Substitutions in a minibinder against a myosin light chain

The surface covered by this binder on Caenorhabditis elegans myosin regulatory light chain 2 is made of helices and loops, with hydrophobic patches set among charged side chains. The binder had 67 residues, forming two helices joined by a loop. All structures were computed, and every statement about binding is a prediction from a modelled interface, not a measurement.

Target sequence: MSKAAKKKSSKKRSGSEAAQFDQKTIQEFKEAFGIMDQNKDGIIDKSDLKDLYASMGQIAPDSQIDAMIKEASGPINFTVFLTLFGERLTGTDPEATIVGAFAMFDKKDCGKIKEDDLIKILQNKRGEPLDEDEVKAMYKGKPPIEGGEVDYKAFAHLITTGAQDELASA

Starting binder, the initial working design: SSELYYEKFKTKASIQILAIYLDRIIDEMKEKGVSMDKLIELLKVNRLYRIYKRRLEEVIEEIEESQ

Predicted starting complex, target first:
Amino acid sequence: MSKAAKKKSSKKRSGSEAAQFDQKTIQEFKEAFGIMDQNKDGIIDKSDLKDLYASMGQIAPDSQIDAMIKEASGPINFTVFLTLFGERLTGTDPEATIVGAFAMFDKKDCGKIKEDDLIKILQNKRGEPLDEDEVKAMYKGKPPIEGGEVDYKAFAHLITTGAQDELASA
Amino acid sequence: SSELYYEKFKTKASIQILAIYLDRIIDEMKEKGVSMDKLIELLKVNRLYRIYKRRLEEVIEEIEESQ
């Protein structure tokens, strides 16, 4: 092991990261890791990692996943997974999840989506689409839409303010 | 009244966005060749399962019927 990797891993792993996660969250991560570890050798690869990351309610662009994998200089075991990705996976409040959802539609990674695409998402028949009165209520609320583009981080913040308990129990 | 309807918008929009996002995740996992058994188990442990249980049960049924 290199001196930098050993020092970094021993300081980060010795207590701070494990102490930040409650036992139920650690067990959920362990179960998901075990599912991805088909060979039961305690190691997962990049493809497994992307699937695991997505299954915990987080979506990231491939470039972000690639960067995180490059940060891990060797095979990814549970301790490495928890150390490198645990903070990102515990940020599971509805706002962060919705930002991640919008990011999938932002192919330019510019922080914006088209207004038309927002409406298509909101009225998509695959879910429970918003009706015309609900869309009208959105526009009355002065949404963060300028020039036909939606600042979706601001939009995600707007729609999750005061609704988090309902989203958690849904 | 209009304030109540606005709060309804916020809740429905949040749920609708998450539902469409879940469908994208499922499609991506299938496209990447995630095995049927692995996909079913991942869906059951997904935190979004509690939010989108009906949709996930439909996907699980479709996967089981295709086997």
């Amino acid at each position: 092991m290199s001196k930098a990797a050993k020092k970094k891993s021993s300081k980060k792993r010795s207590g701070s990261e494990a102490a930040q996660f409650d036992q139920k969250t650690i067990q959920e991560f362990k179960e998901a890791f075990g599912i991805m570890d088909q060979n039961k050798d305690g190691i997962i690869d990049k493809s497994d990692l992307k699937d695991l990351y997505a299954s915990m309610g987080q979506i990231a662009p491939d470039s972000q996943i690639d960067a995180m994998i490059k940060e891990a200089s060797g095979p990814i075991n549970f301790t490495v997974f928890l150390t490198l990705f645990g903070e990102r996976l515990t940020g599971t409040d509805p706002e962060a999840t919705i930002v991640g959802a919008f990011a999938m539609f932002d192919k330019k990674d510019c922080g914006k989506i088209k207004e038309d695409d927002l409406i298509k998402i909101l009225q998509n028949k695959r879910g429970e689409p918003l009706d015309e009165d609900e869309v009208k209520a959105m526009y009355k609320g002065k949404p963060p839409i300028e020039g036909g583009e939606v600042d979706y981080k601001a939009f995600a913040h707007l729609i999750t303010t005061g609704a988090q308990d309902e989203l958690a129990s849904a | 009244s209009s304030e109540l309807y606005y709060e309804k918008f916020k809740t429905k929009a949040s749920i609708q966005i998450l539902a469409i996002y879940l469908d994208r995740i499922i499609d991506e996992m299938k496209e990447k060749g995630v095995s049927m058994d692995k996909l079913i188990e991942l869906l059951k442990v997904n935190r979004l399962y509690r939010i989108y249980k009906r949709r996930l049960e439909e996907v699980i049924e479709e996967i089981e019927e295709s086997q």

1. The mutant carrying I17M and R47K was predicted to bind more tightly and became the working design. On the first helix, M17 kept isoleucine's contacts with target I98 and F102 and exchanged L122 for A101 and I121, perhaps because a flexible chain settled easily into this hydrophobic patch. On the second, K47 gave up arginine's salt bridge to target E28 and hydrogen bond to T92. Neither substitution was tested alone.

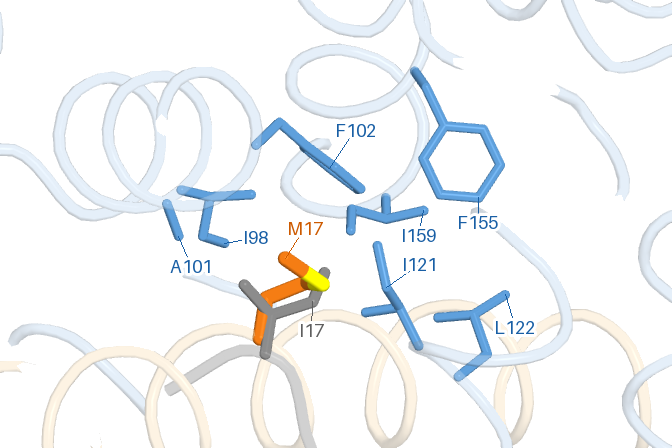
I17M among target I98, A101, F102 and I121, with the old side chain gray, the new one orange and target residues blue. In every panel, a dashed line is a polar contact in that particular model; the description keeps to bonds found in a majority of the models.

2. D23Q with R50F was predicted to bind more weakly and was dropped. On the first helix, Q23 still lay against target R126 but lacked the charge for a salt bridge. On the second, F50 only grazed target E28, with which arginine had paired. Losing these charge pairs probably explained the decline.

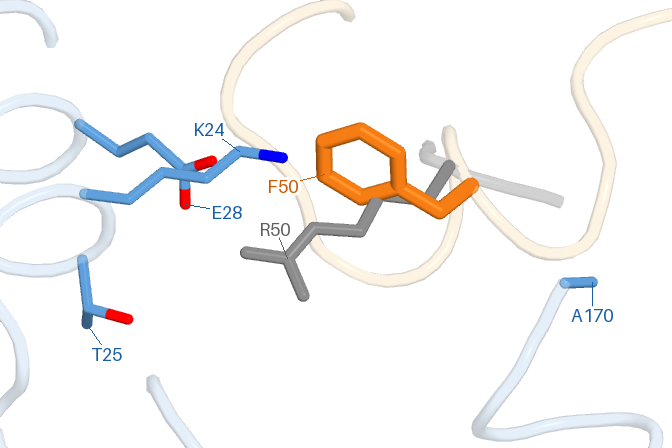
R50F near target K24, E28 and A170.

3. With L18N, V34P and L42M, the binder was predicted to bind far more tightly, and all three were kept. The pose shifted. In the binder's loop, valine had only brushed target D51, whereas proline nestled against Y53, A60, Q64 and M68. Binder N18 loosened leucine's contact with target T97 and I98, and M42 had no steady partner where leucine had met target D51, L52 and S55. The new loop packing may have helped, but its share could not be separated.

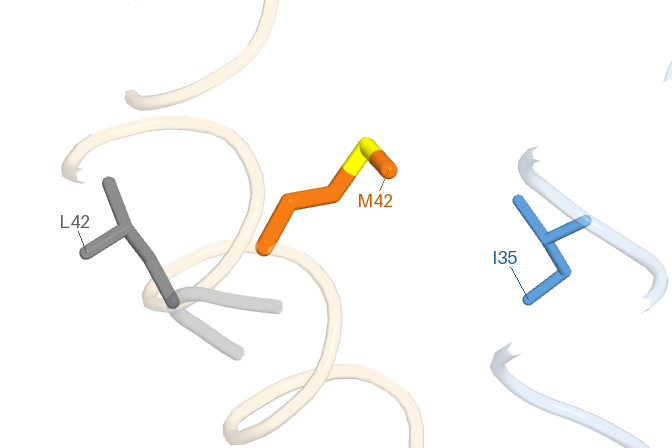
L42M near target I35, with the old binder laid onto the new pose.

4. P34F and R54H gave a mutant predicted to bind far more weakly, so it was discarded. The binder moved again, and F34 lay against target I35, M36 and Q38, away from proline's patch. Binder position 54, on the second helix, had no lasting contact with either side chain, making the loop change the likelier cause.

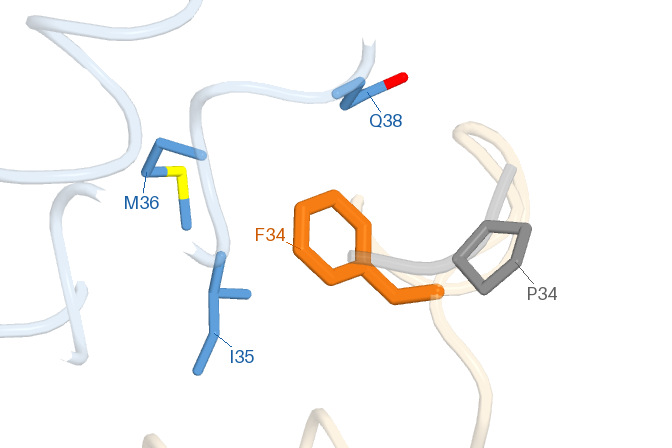
P34F beside target I35, M36 and Q38, with the old binder overlaid on the new pose.

5. The K10Y and K47R mutant was predicted to bind more weakly and was set aside. On the first helix, Y10 touched target L158, I159 and G162 but lost lysine's hydrogen bond to the T161 backbone. Binder R47 regained a salt bridge to target E28 and bonded to the A170 backbone. These gains apparently did not offset the lost bond and the packing lost nearby, including binder F9 against target L130.

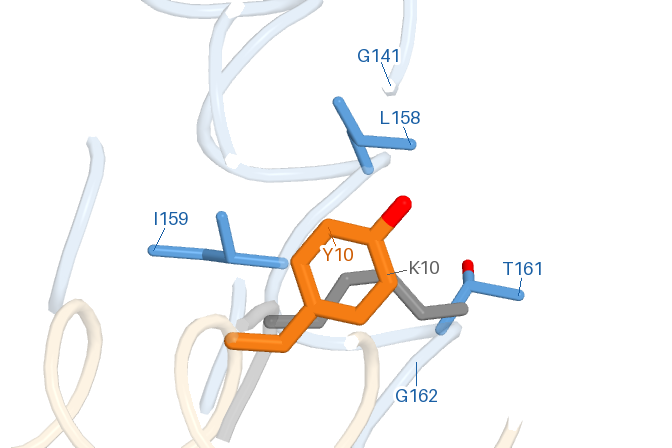
K10Y beside target L158, I159, T161 and G162.

6. Carrying A19H, Y21D and P34I, the binder was predicted to bind far more weakly, and the working design stood. Previously, binder A19 had touched target R126, Y21 had covered target T97, G100, A101 and M104, and P34 had occupied the patch around target Y53. The mutant could not be placed reliably, so no new contacts explained the result. Putting a charge on tyrosine's largely nonpolar patch was one possible cost.

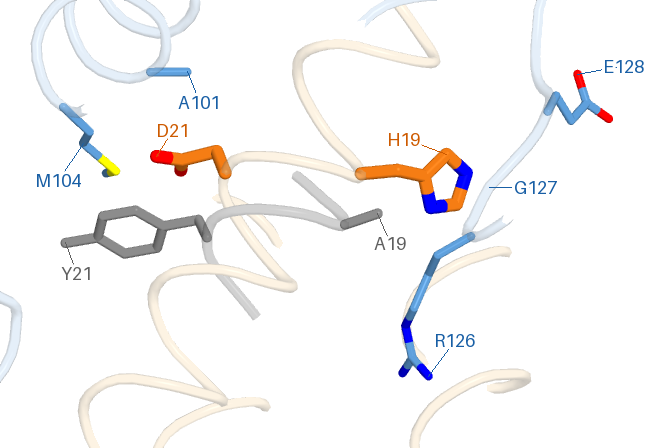
Y21D and A19H near target A101, M104 and R126, with the old binder laid onto the new pose.

7. M36W alone was predicted to bind more tightly and joined the working design. At the start of the second helix, methionine had touched target M68, E71 and F85. Tryptophan kept these, reached the target's own M36, L49, A72 and I76, and hydrogen-bonded to the M68 backbone. In this pose, its broad ring seemed to fill the hydrophobic pocket more completely.

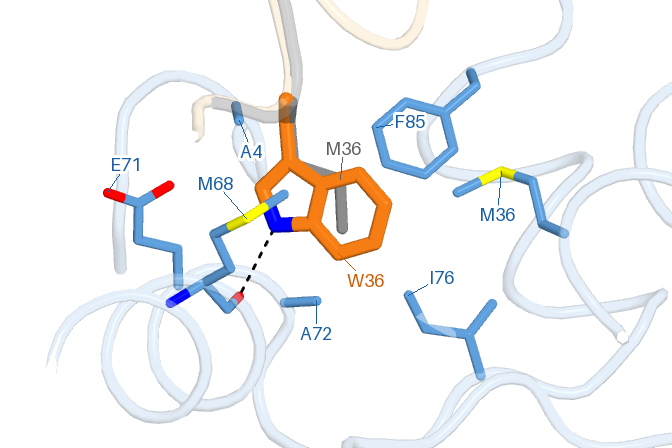
Binder M36W among target M36, M68, E71, A72, I76 and F85.

8. P34W with L56N left predicted binding about the same, and neither was kept. Binder W34 stayed on target Y53 and Q64, trading I65 and M68 for the stretch from Q58 to P61. Late in the second helix, N56 lost leucine's contact with target E128. A large ring was thus tolerated in the loop, so bulk alone seemed not to explain mutant 4.

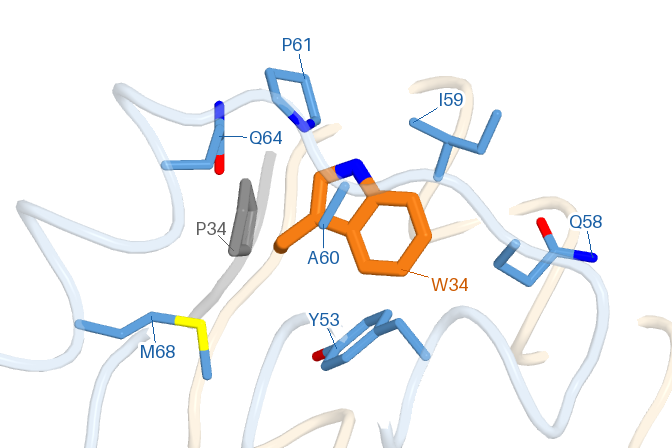
P34W beside target Y53, Q58, I59, A60, P61 and Q64.

9. The mutant with Q16K and D37E was predicted to bind about as tightly as the working design, which remained. Binder Q16 had hydrogen-bonded along the target backbone at I121, L122, N124, R126 and E128; lysine retained the bonds to N124 and R126. Binder E37 lost aspartate's salt bridge to target R88. The contacts did not clearly explain why these losses cost so little.

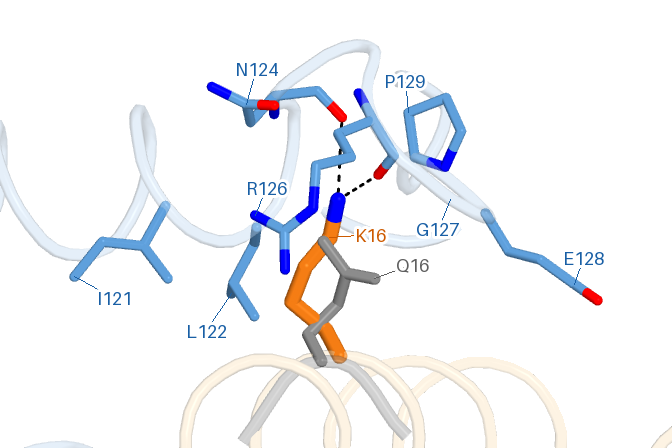
Q16K beside target I121, L122, N124, R126 and E128.

10. M17I and W36V together made little difference to predicted binding and were not retained. Binder I17 returned to target I98, F102 and L122, while V36 touched only target Y53 in a shifted pose. New contacts, such as binder I20 against target N124 and R126, may have compensated for leaving tryptophan's pocket.

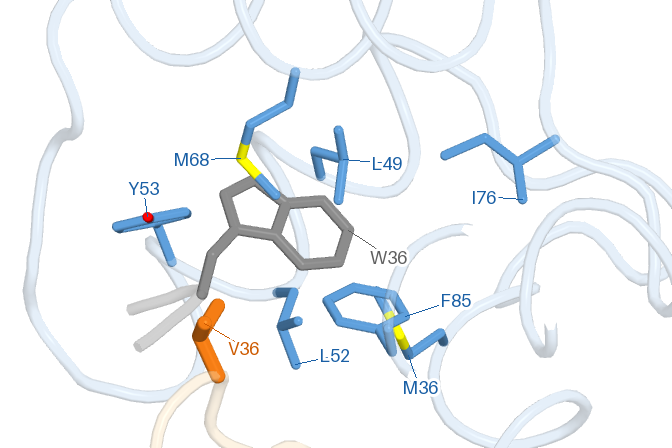
Binder W36V near target M36, L49, Y53, M68 and F85.

11. A19Y was predicted to bind much as before and was passed over. Midway along the first helix, tyrosine kept alanine's contact with target R126 and added G127. This target loop apparently had room for a ring without rewarding it.

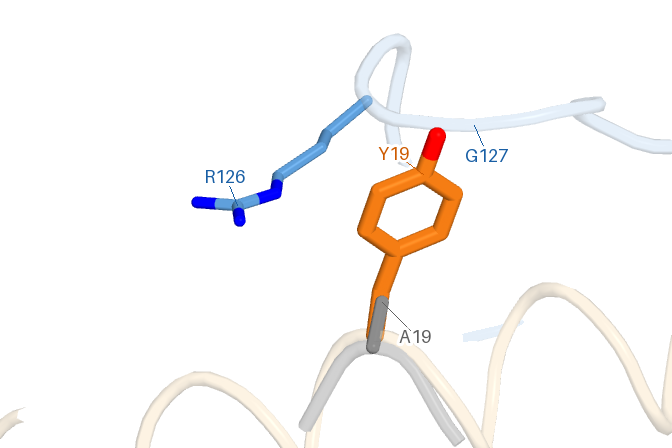
A19Y beside target R126 and G127.

12. After G33T, predicted binding was essentially unchanged, so glycine stayed. In the binder's loop, threonine rested against target Q64, which glycine had only skimmed. Losses elsewhere, including binder L39 against target L52, may have cancelled any benefit.

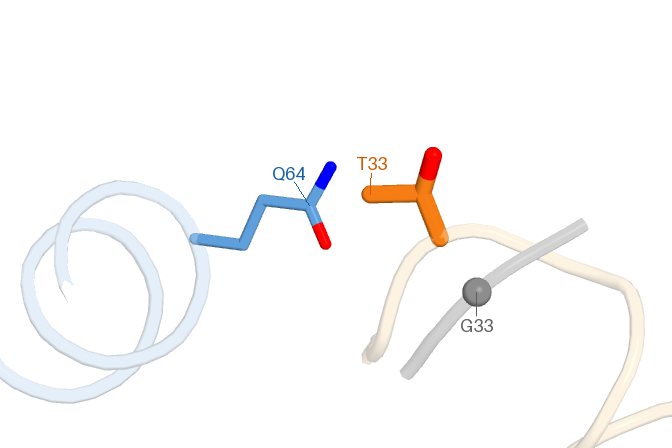
G33T beside target Q64.

13. Y21N with L43Y was predicted to bind about equally well and was not adopted. Binder N21 gave up much of the ring's packing but still touched target A101 and bonded to the T97 backbone. On the second helix, Y43 kept target L89, exchanged I35 and M36 for A32, and bonded to the E28 backbone. Hydrogen bonds plausibly stood in for lost hydrophobic contact.

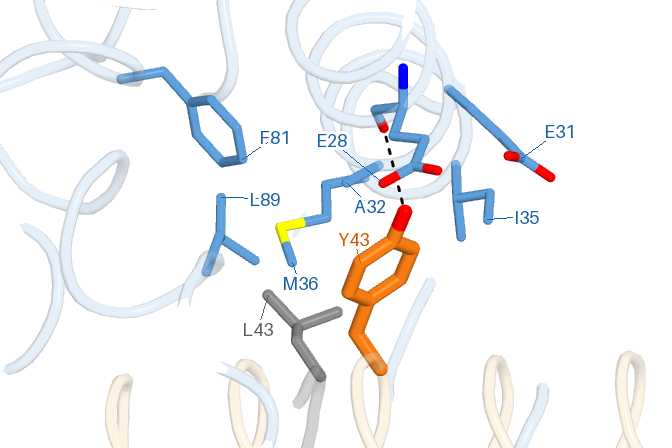
L43Y among target E28, A32, I35, M36 and L89.

14. The combination of W36K, I51F and L56H left predicted binding roughly level, and the working design stood. In a shifted pose, binder K36 retained only target M36 from tryptophan's pocket. Binder F51 added target A163 and E166 to its contact with L167, while H56 left target E128 and only brushed E134. The wider packing by phenylalanine may have balanced the losses.

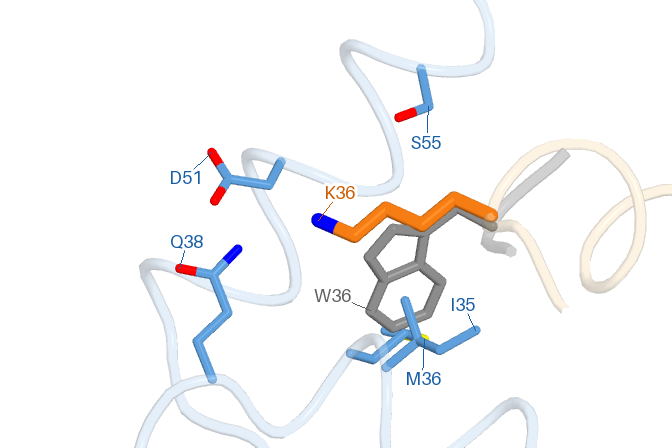
Binder W36K near target I35, M36, Q38, D51 and S55, with the old binder laid onto the new pose.

The best design overall was mutant 7, carrying I17M, L18N, V34P, M36W, L42M and R47K. It was predicted to bind far more tightly than the start, with a confidently modelled interface.

Final sequence: SSELYYEKFKTKASIQMNAIYLDRIIDEMKEKGPSWDKLIEMLKVNKLYRIYKRRLEEVIEEIEESQ

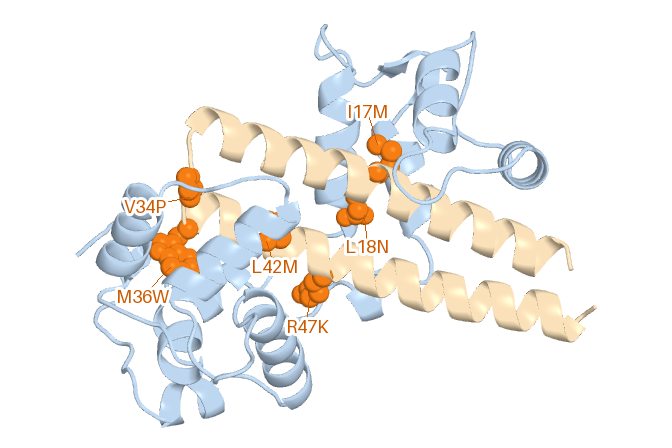
The whole final complex, with the target pale blue, the binder pale orange and side chains that differ from the start as orange spheres.

The predictions favored a binder with nonpolar side chains spread across several target patches. On the first helix, F9 met target L130, M138, F155 and I159, and M17 met target I98 and F102. At the turn, P34 sat against target Y53 and W36 filled the pocket around target M68 and F85, with binder L39, I40 and L43 extending that surface. Only tryptophan's gain was isolated, and even it could be replaced when other substitutions and the pose changed too.

Around these patches, the favored design bonded to the target backbone through binder K10 and Q16, placed acidic D23 against target R126, and set basic K47 and R50 against target E28 and E31. The predictions argued against removing the binder's charges at 23 and 50 together, and against the combinations containing K10Y, P34F or Y21D, although none of those substitutions could be blamed alone. Extra bulk at binder positions 19 and 33 brought no predicted gain.